# A minibinder against a Streptomycetaceae barstar-domain protein

Target, a barstar (barnase inhibitor) domain-containing protein: MPTENSSATAVRRMREYSDVYDVLEQIRLRPRMWLPGGSLKDLRSFLTGYGAALAVHSPDEPFAFWPQEDFTDWLHKHYGTTSSLDWAEEIERRTPAGSTPFDEFFRLLGVFKADPARLPTPDELRARRPDLPYMSGTFVTLFWHRELLDQATLRLEGHGFRVVRIAASGWTTAQDMHQGLAATLNFPSYYGRNLSALNDCLGDVALSGTYDDSPAGAGLVLSFTGYDRFAAACPEDAHSVLDIIAVLARRAAVGRRRFFALVQSDDPDIRFEPVGAMPVLWNGDEWLDSRRR

Starting design, an 84-residue minibinder: KKTVKELLEEAKDLTEELLNNIDNYDEIIKKNLDKYADLFDSFQESFDEEYDPEDDDEETKSILSEFQSFISIVIPGVLAYKKQ

A model of the two together, with the target as the first chain:
């Protein structure tokens, strides 16, 4: 007959957890076990990793932290500020002298969870977070209508994203692709023009920022037009480019960097084998075949 | 009953398996669900008995950091597969 400790503050087994809030309660009770330095930065790093794994395994599960950042947005409203700081930095700055940032986080988390207006309305979310539809799965989203791509990229630029526009319709060889990417992303002159070199140089762009020293802003978007022409001419290379992007975008997300690709095709029936081990999907306005006619 | 050090060595082996097979992350998590959960639960028990917060040396911090990195990415997978 197994008998467990029935105290409300008792240590719980992993199999008893239901969501991230059960995990957070265990961290609150025993911070030194879960967090190397016990700091809010350590907790933020934990939650970033958790969110990245959650996006793979349970992509529809609500998550209030990176990259959705519902808690950060709520906290800014709670403080009456328009700061660009995340919740960890904001709490560090505002913790009263009689408390710690760690304890203050859990106090505020309790207020957040109890607030019936803690989440934005759908209209507020659409206006504020044009990136969220593209920040999951493969991080590669198909567009057919150029007007829809233009609208998406203009919205992203208006929210501080750097959009790099890449015309792929003229790529009839893999070397055309390498030339086009290297020129557009300012790859170093020693760029070897092969897929291994592409992975390395694009990794620098995705994880560290662009080679031209421009600030990354809110994130980086690669916007391809006419990609179907390249895919028809070089099907294996066209798939490999998207696969490299998908893998690097997921790694960037673990580092709290927003990186994704919007891929326009004049072929309304284009399909790719999985990239980053997941299917490449059409954007929300064009997922039905009837919307691509 | 395993010591904290023994449990951390076992965790290191499981972490290496996961990282060496990251393209099959879902399959590795599914295969090892019970091992991960049991390892974590055992670590909690041994940590409570052996950990002294007054003796925070650099080796202990490093070992804990490695374990904490592993656990942060394992828990969401374990919960997803138990929910079905």
């Amino acid at each position: 007959m197994p008998t467990e400790n029935s105290s409300a503050t008792a240590v719980r087994r992993m199999r008893e957890y239901s969501d991230v809030y059960d995990v957070l309660e265990q961290i609150r009770l025993r911070p030194r076990m879960w967090l190397p330095g016990g700091s809010l930065k350590d907790l933020r790093s934990f939650l970033t990793g958790y969110g990245a794994a959650l996006a793979v395994h349970s992509p529809d599960e609500p998550f209030a932290f990176w990259p959705q950042e519902d808690f950060t947005d709520w906290l800014h409203k709670h403080y009456g500020t328009t700061s660009s700081l995340d919740w960890a930095e904001e709490i560090e700055r505002r913790t009263p002298a009689g408390s710690t940032p760690f304890d203050e986080f859990f106090r505020l988390l309790g207020v957040f969870k109890a607030d019936p207006a803690r989440l934005p309305t759908p209209d507020e979310l659409r206006a504020r977070r044009p990136d969220l539809p593209y920040m999951s799965g493969t991080f590669v989203t198909l567009f057919w209508h150029r007007e829809l791509l233009d609208q998406a990229t203009l919205r992203l630029e208006g929210h501080g994203f750097r959009v790099v526009r890449i015309a792929a319709s003229g790529w009839t060889t893999a070397q055309d692709m390498h030339q086009g990417l290297a020129a557009t992303l300012n790859f170093p002159s020693y760029y070897g023009r092969n897929l291994s070199a592409l992975n390395d140089c694009l990794g620098d762009v995705a994880l560290s920022g662009t080679y031209d020293d421009s600030p990354a802003g809110a994130g980086l978007v690669l916007s391809f037009t006419g990609y179907d022409r390249f895919a028809a001419a070089c099907p294996e290379d066209a798939h490999s480019v998207l696969d490299i992007i998908a893998v690097l975008a997921r790694r960037a997300a673990v580092g709290r960097r927003r990186f994704f690709a919007l891929v326009q095709s004049d072929d309304p029936d284009i399909r790719f084998e999985p990239v980053g081990a997941m299917p490449v999907l059409w954007n929300g306005d064009e997922w039905l075949d009837s919307r691509r006619r | 009953k395993k010591t904290v050090k023994e449990l951390l060595e076992e965790a290191k082996d499981l972490t290496e398996e996961l990282l060496n097979n990251i393209d099959n992350y879902d399959e590795i998590i599914k295969k090892n669900l019970d091992k991960y959960a049991d390892l974590f639960d055992s670590f909690q028990e041994s940590f409570d008995e052996e950990y002294d917060p007054e003796d925070d040396d650099e080796e202990t911090k490093s070992i804990l950091s490695e374990f904490q990195s592993f656990i942060s990415i394992v828990i969401p997978g374990v919960l997803a597969y138990k929910k079905q």

## The site

All structures and binding changes described here came from a computational assessment of predicted interfaces, and none was measured.

The binder met the target with its second and third helices. On helix 2, D34, D38, D41 and D48 formed salt bridges to a group of target arginines, R13, R15 and R30. Binder F40, I71 and I75 covered a hydrophobic patch built from target M14, Y17, M33, W34 and Y50, while the end of helix 3 lay against target A53, L54 and H57. Each mutant was made from, and compared with, the best binder so far, called the working design.

## The hydrophobic patch and its charged rim

In F40P/I75L/K83T, the original F40 had contacted target M14, Y17, M33 and W34, I75 had contacted target M14, Y17, W34 and Y50, and K83 had paired with target E61. The model expected binding to fall. P40 kept only target M14, L75 touched target M14 and V23, and T83 lost the salt bridge. Poorer coverage of the aromatic residues and a proline within a helix were both plausible causes, and the starting design stayed.

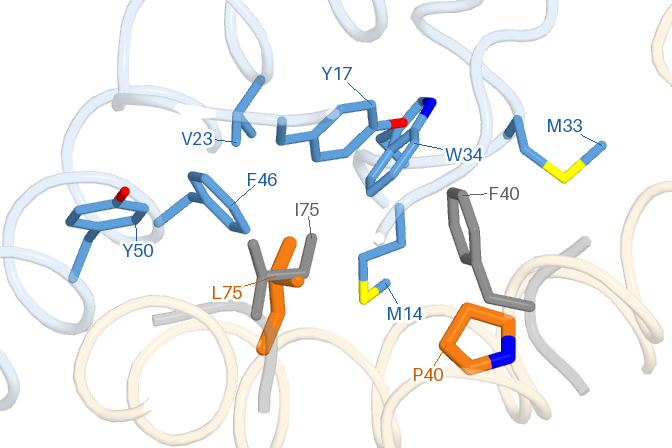
F40P and I75L beside target M14, Y17, M33 and W34, with old side chains gray, new ones orange and target residues blue. Dashes in these pictures mark polar contacts in a single prediction; the description keeps to bonds found in a majority of the models.

D38W/D41V/I71Y altered two aspartates that had paired with target R15, and an isoleucine resting on target W34. D41 had also engaged target R13 and the backbone of M14. This mutant was predicted to bind far less strongly than the working design. It could not be placed reliably, so its contacts were unknown. Removing acids opposite arginines probably hurt, although the larger residue at 71 may also have contributed.

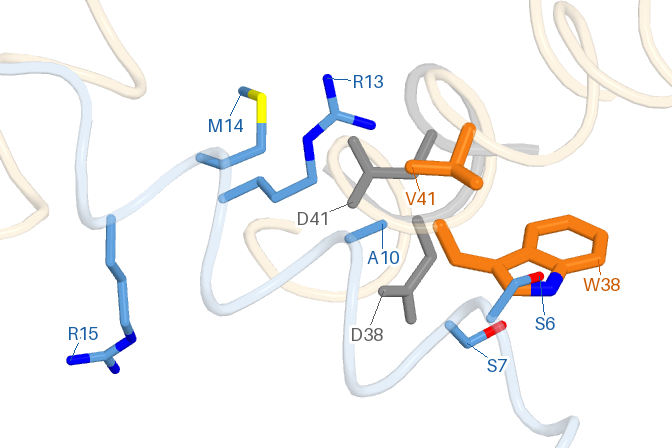
D38W and D41V near target R13, M14 and R15.

## The target's R30 to P36 segment

Q68H changed a helix 3 glutamine that had hydrogen-bonded to the backbone of target R32 and M33 and lain along target M33 to P36. In the calculations, it appeared to boost binding greatly and was carried forward. H68 kept both backbone bonds and the contacts with target L35 and P36. Elsewhere, binder D26 gained a salt bridge to target R250, among other gains and losses. The more rigid histidine may have made the same bonds with less loss of freedom, but the contacts did not explain the size of the gain.

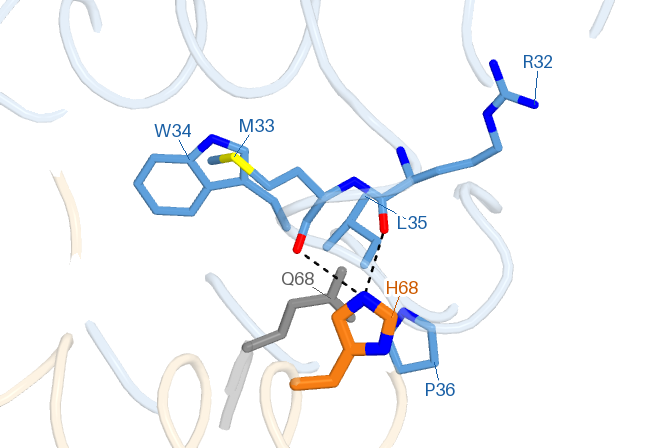
Q68H against target R32, M33, W34, L35 and P36.

Before Q44Y/Y51D/P53V, Q44 had touched target V11, R30 and M33 and bonded to the backbone of R12. In the binder's loop, Y51 had leaned on target R32, and P53 had lacked a consistent partner. The prediction suggested poorer binding, and the mutant was dropped. Y44 bonded to target Q26, and both D51 and V53 reached target R32, but binder D48 lost its salt bridge to target R30. The new contacts may not have repaid that loss and the departure from target V11 and R12.

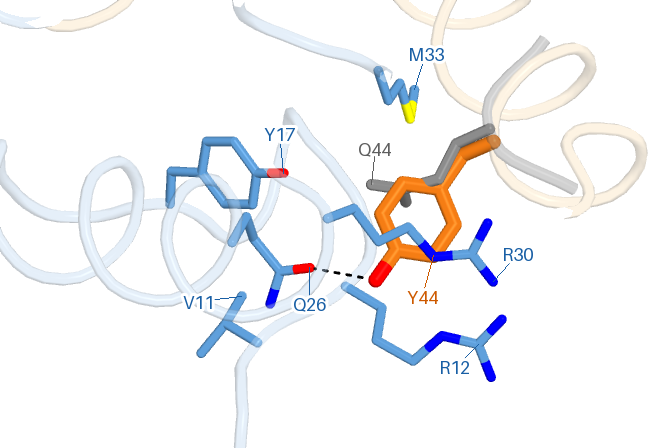
Q44Y among target V11, R12, Q26, R30 and M33.

D48E/P53I/G77D replaced the aspartate paired with target R30, the same loop proline, and a glycine that had grazed target A53. The model expected binding to rise, and all three mutations joined Q68H in the working design. E48 preserved the salt bridge, while D77 only brushed the target. I53 made a backbone hydrogen bond to target R32 and lay against R32 and M33, and binder L64 also reached that methionine. The newly engaged loop seemed the likeliest reason, though no mutant isolated it.

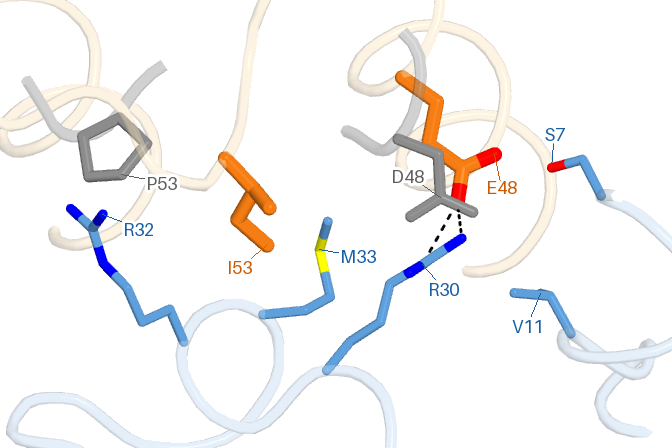
D48E and P53I beside target R30, R32 and M33.

In E48Q/H68Y/Y81Q, E48 had paired with target R30, H68 had held the target's R32 to P36 stretch, and Y81 had rested on target H57. Predicted binding was far weaker than for the working design. The binder shifted, Q48 lost the salt bridge, and Y68 kept only target P36 and the backbone bond to R32. Binder I53 and L64 came away from target M33, although Q81 still met target H57. The missing charge, the bulkier ring at 68, or both could have been responsible.

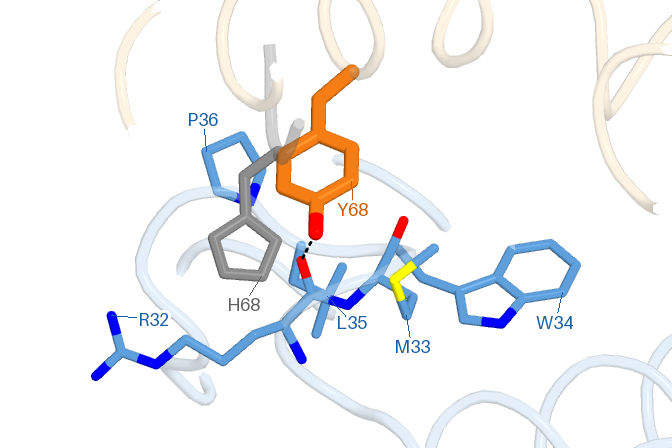
H68Y alongside target R32 through P36.

E54D shortened a loop residue that had only skimmed target R32. The change appeared neutral for computed binding and was not kept. D54 remained just as marginal, which suggested that the length of this acid mattered little.

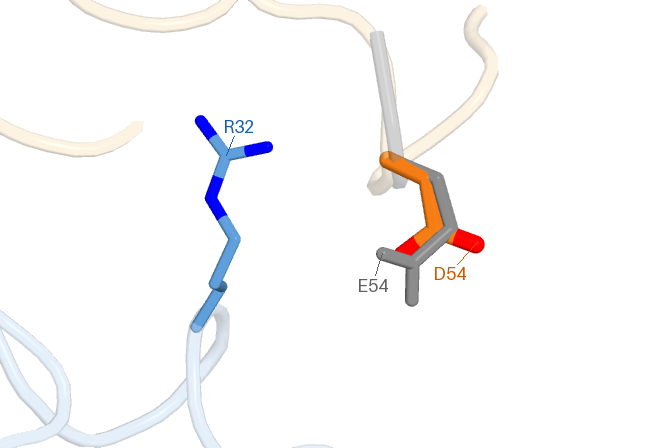
E54D next to target R32.

H68N replaced the histidine that had bonded to the backbone of target R32 and M33 and touched W34, L35 and P36. Modelling suggested essentially unchanged binding, so H68 stayed. N68 bonded instead to the backbone of target W34 and still touched P36. A compact polar side chain able to reach this backbone may have mattered more than the particular bond it made.

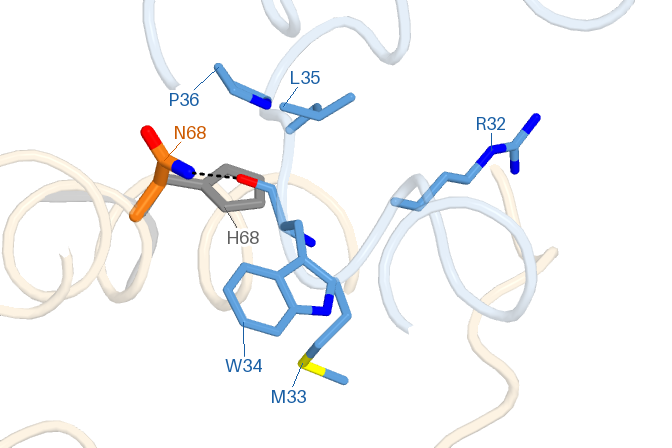
H68N with target R32, M33, W34, L35 and P36.

## Edges of the interface

F47V/D77E/V78T changed a phenylalanine lying on target M33, an aspartate at the fringe of target A53 and H57, and a valine just within reach of target M14. The model expected binding to hold, and the working design stood. V47 largely withdrew from target M33, whereas E77 hydrogen-bonded to target H57 and T78 settled against target M14. These changes may have cancelled, or each may have been unimportant.

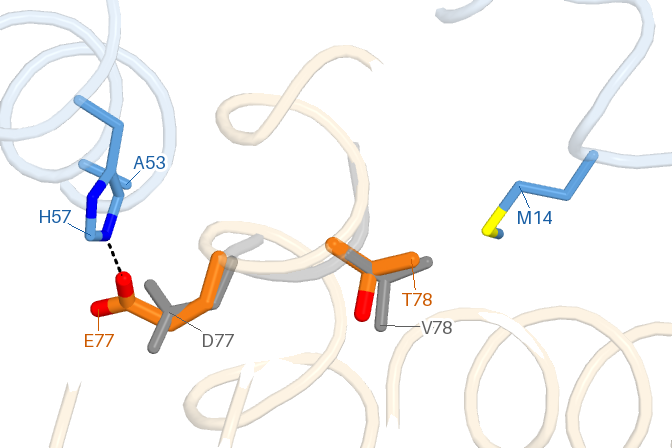
D77E and V78T near target M14, A53 and H57.

I53E put a charge where isoleucine had contacted target R32 and M33. The mutant was predicted to bind about as strongly as the working design and was not adopted. E53 kept the backbone bond to target R32, lay against target R30 and R32, and added bonds to the backbone of R32 and M33. The position therefore seemed not to require a hydrophobic side chain, provided it stayed engaged.

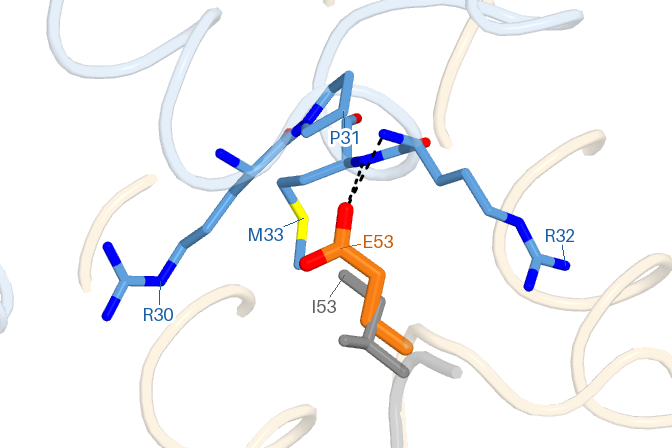
I53E beside target R30, P31, R32 and M33.

## The end of helix 3 and the target's Y50 to H57 face

A80L enlarged an alanine that had sat against target A53, L54 and H57, with a backbone hydrogen bond to target S58. In the model, it appeared to compromise binding severely. L80 contacted target Y50, A53 and L54 but lost H57 and S58, and binder I71 left target F46. Leucine was probably too large to let the two helices approach as before.

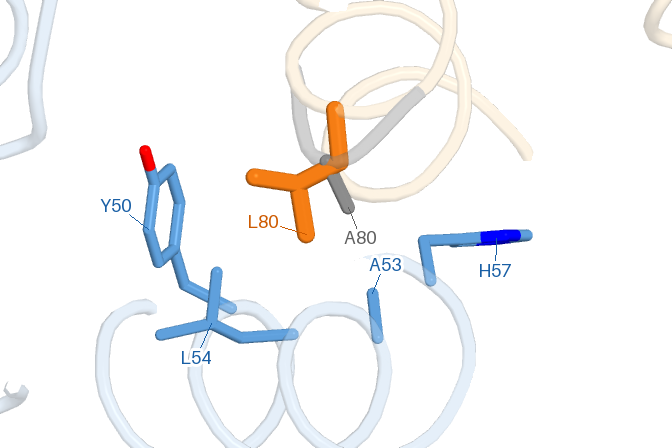
A80L facing target Y50, A53, L54 and H57.

L64P/A80G/Y81N removed that alanine's methyl group, together with a leucine touching target M33 and a tyrosine touching target H57. The prediction pointed to much poorer binding. No dependable arrangement of the complex emerged, so contacts offered no explanation. Proline and glycine both tend to destabilize helices, and together they may have disrupted helix 3.

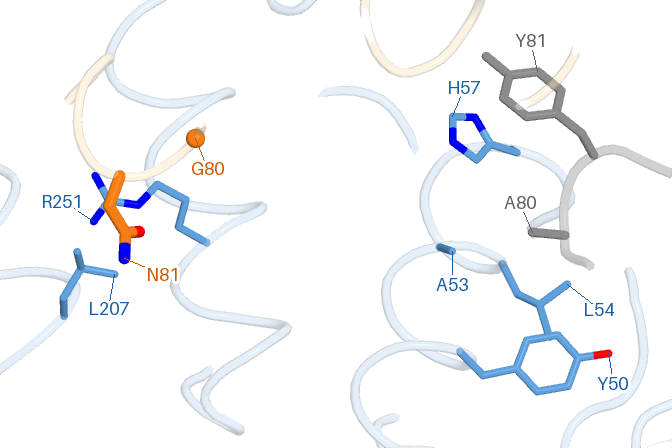
A80G and Y81N, laid onto the working design's pose, near target Y50, A53, L54 and H57.

In D38L/I53N/A80S, D38 had paired with target R13 and R15, I53 had held target R32 and M33, and A80 had fitted against target A53, L54 and H57. The model expected binding to fall sharply. L38 made no lasting contact, N53 only grazed target R32, and S80 lost target L54 and the bond to S58. With three separate regions loosened, no single mutation could be blamed.

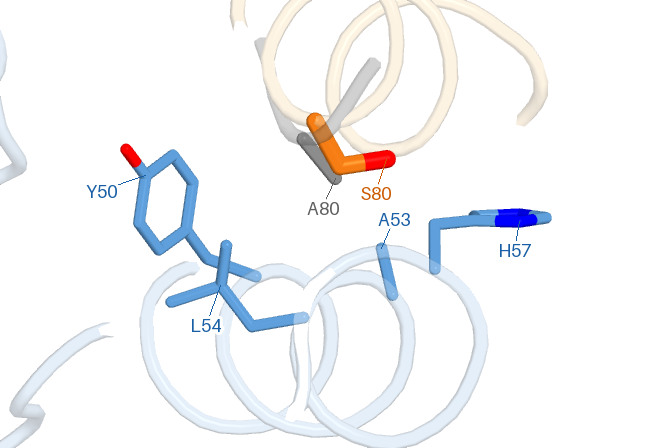
A80S opposite target Y50, A53, L54 and H57.

D34A/D77H/Y81H replaced an aspartate paired with target R15, the peripheral D77, and the tyrosine on target H57. The mutant was predicted to bind less strongly than the working design. Both new histidines hydrogen-bonded to target H57, but A34 had no stable partner and binder D26 lost its salt bridge to target R250. The lost charge pairs probably outweighed the added bonds.

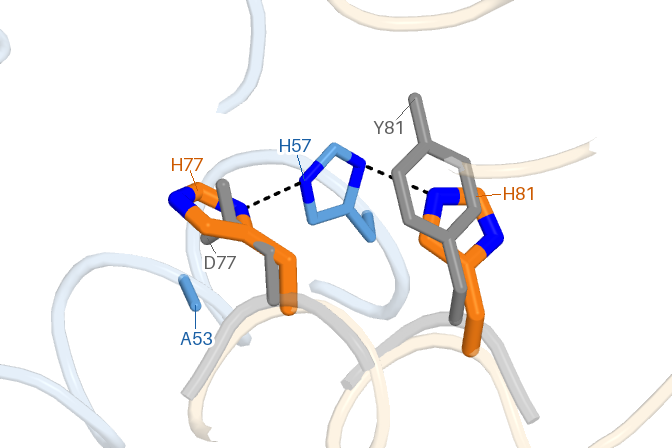
D77H and Y81H beside target A53 and H57.

## The whole interface

The best design carried Q68H and D48E/P53I/G77D. It was predicted to bind far better than the starting design, with a confidently modelled interface.

Final design: KKTVKELLEEAKDLTEELLNNIDNYDEIIKKNLDKYADLFDSFQESFEEEYDIEDDDEETKSILSEFHSFISIVIPDVLAYKKQ

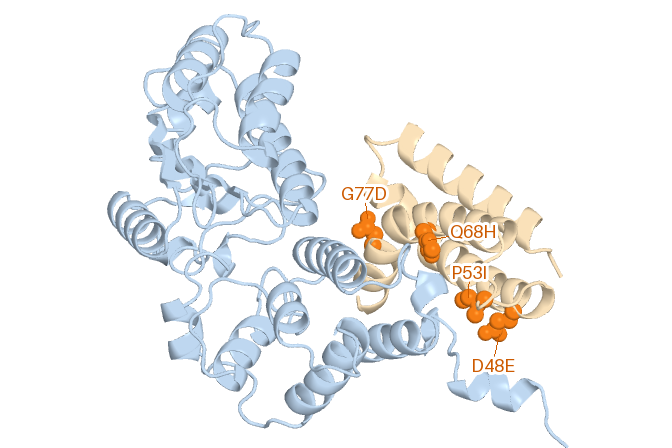
The final complex, with the target pale blue, the binder pale orange and the side chains of D48E, P53I, Q68H and G77D as orange spheres.

The clearest preferences came from single mutations in helix 3. At binder position 68, the predictions favored a compact hydrogen-bonding residue facing the target backbone, with histidine well ahead of glutamine and asparagine about level with histidine. At 80 they favored alanine. Leucine alone was very costly there, and glycine and serine appeared only in mutants with much weaker predicted binding.

Evidence from combined mutations was less specific. It favored acids at binder positions 34, 38, 41 and 48, opposite target R13, R15 and R30, and retention of the hydrophobic F40, L64, I71 and I75 over target M14, M33 and W34. Binder position 53 did well with isoleucine or glutamate engaging target R32, while 47, 54, 77 and 78 tolerated some change. The predictions argued against adding bulk at 80, and more tentatively against tyrosine at 68, prolines in either binding helix, and giving up salt bridges to the target's arginines for new contacts at the edges.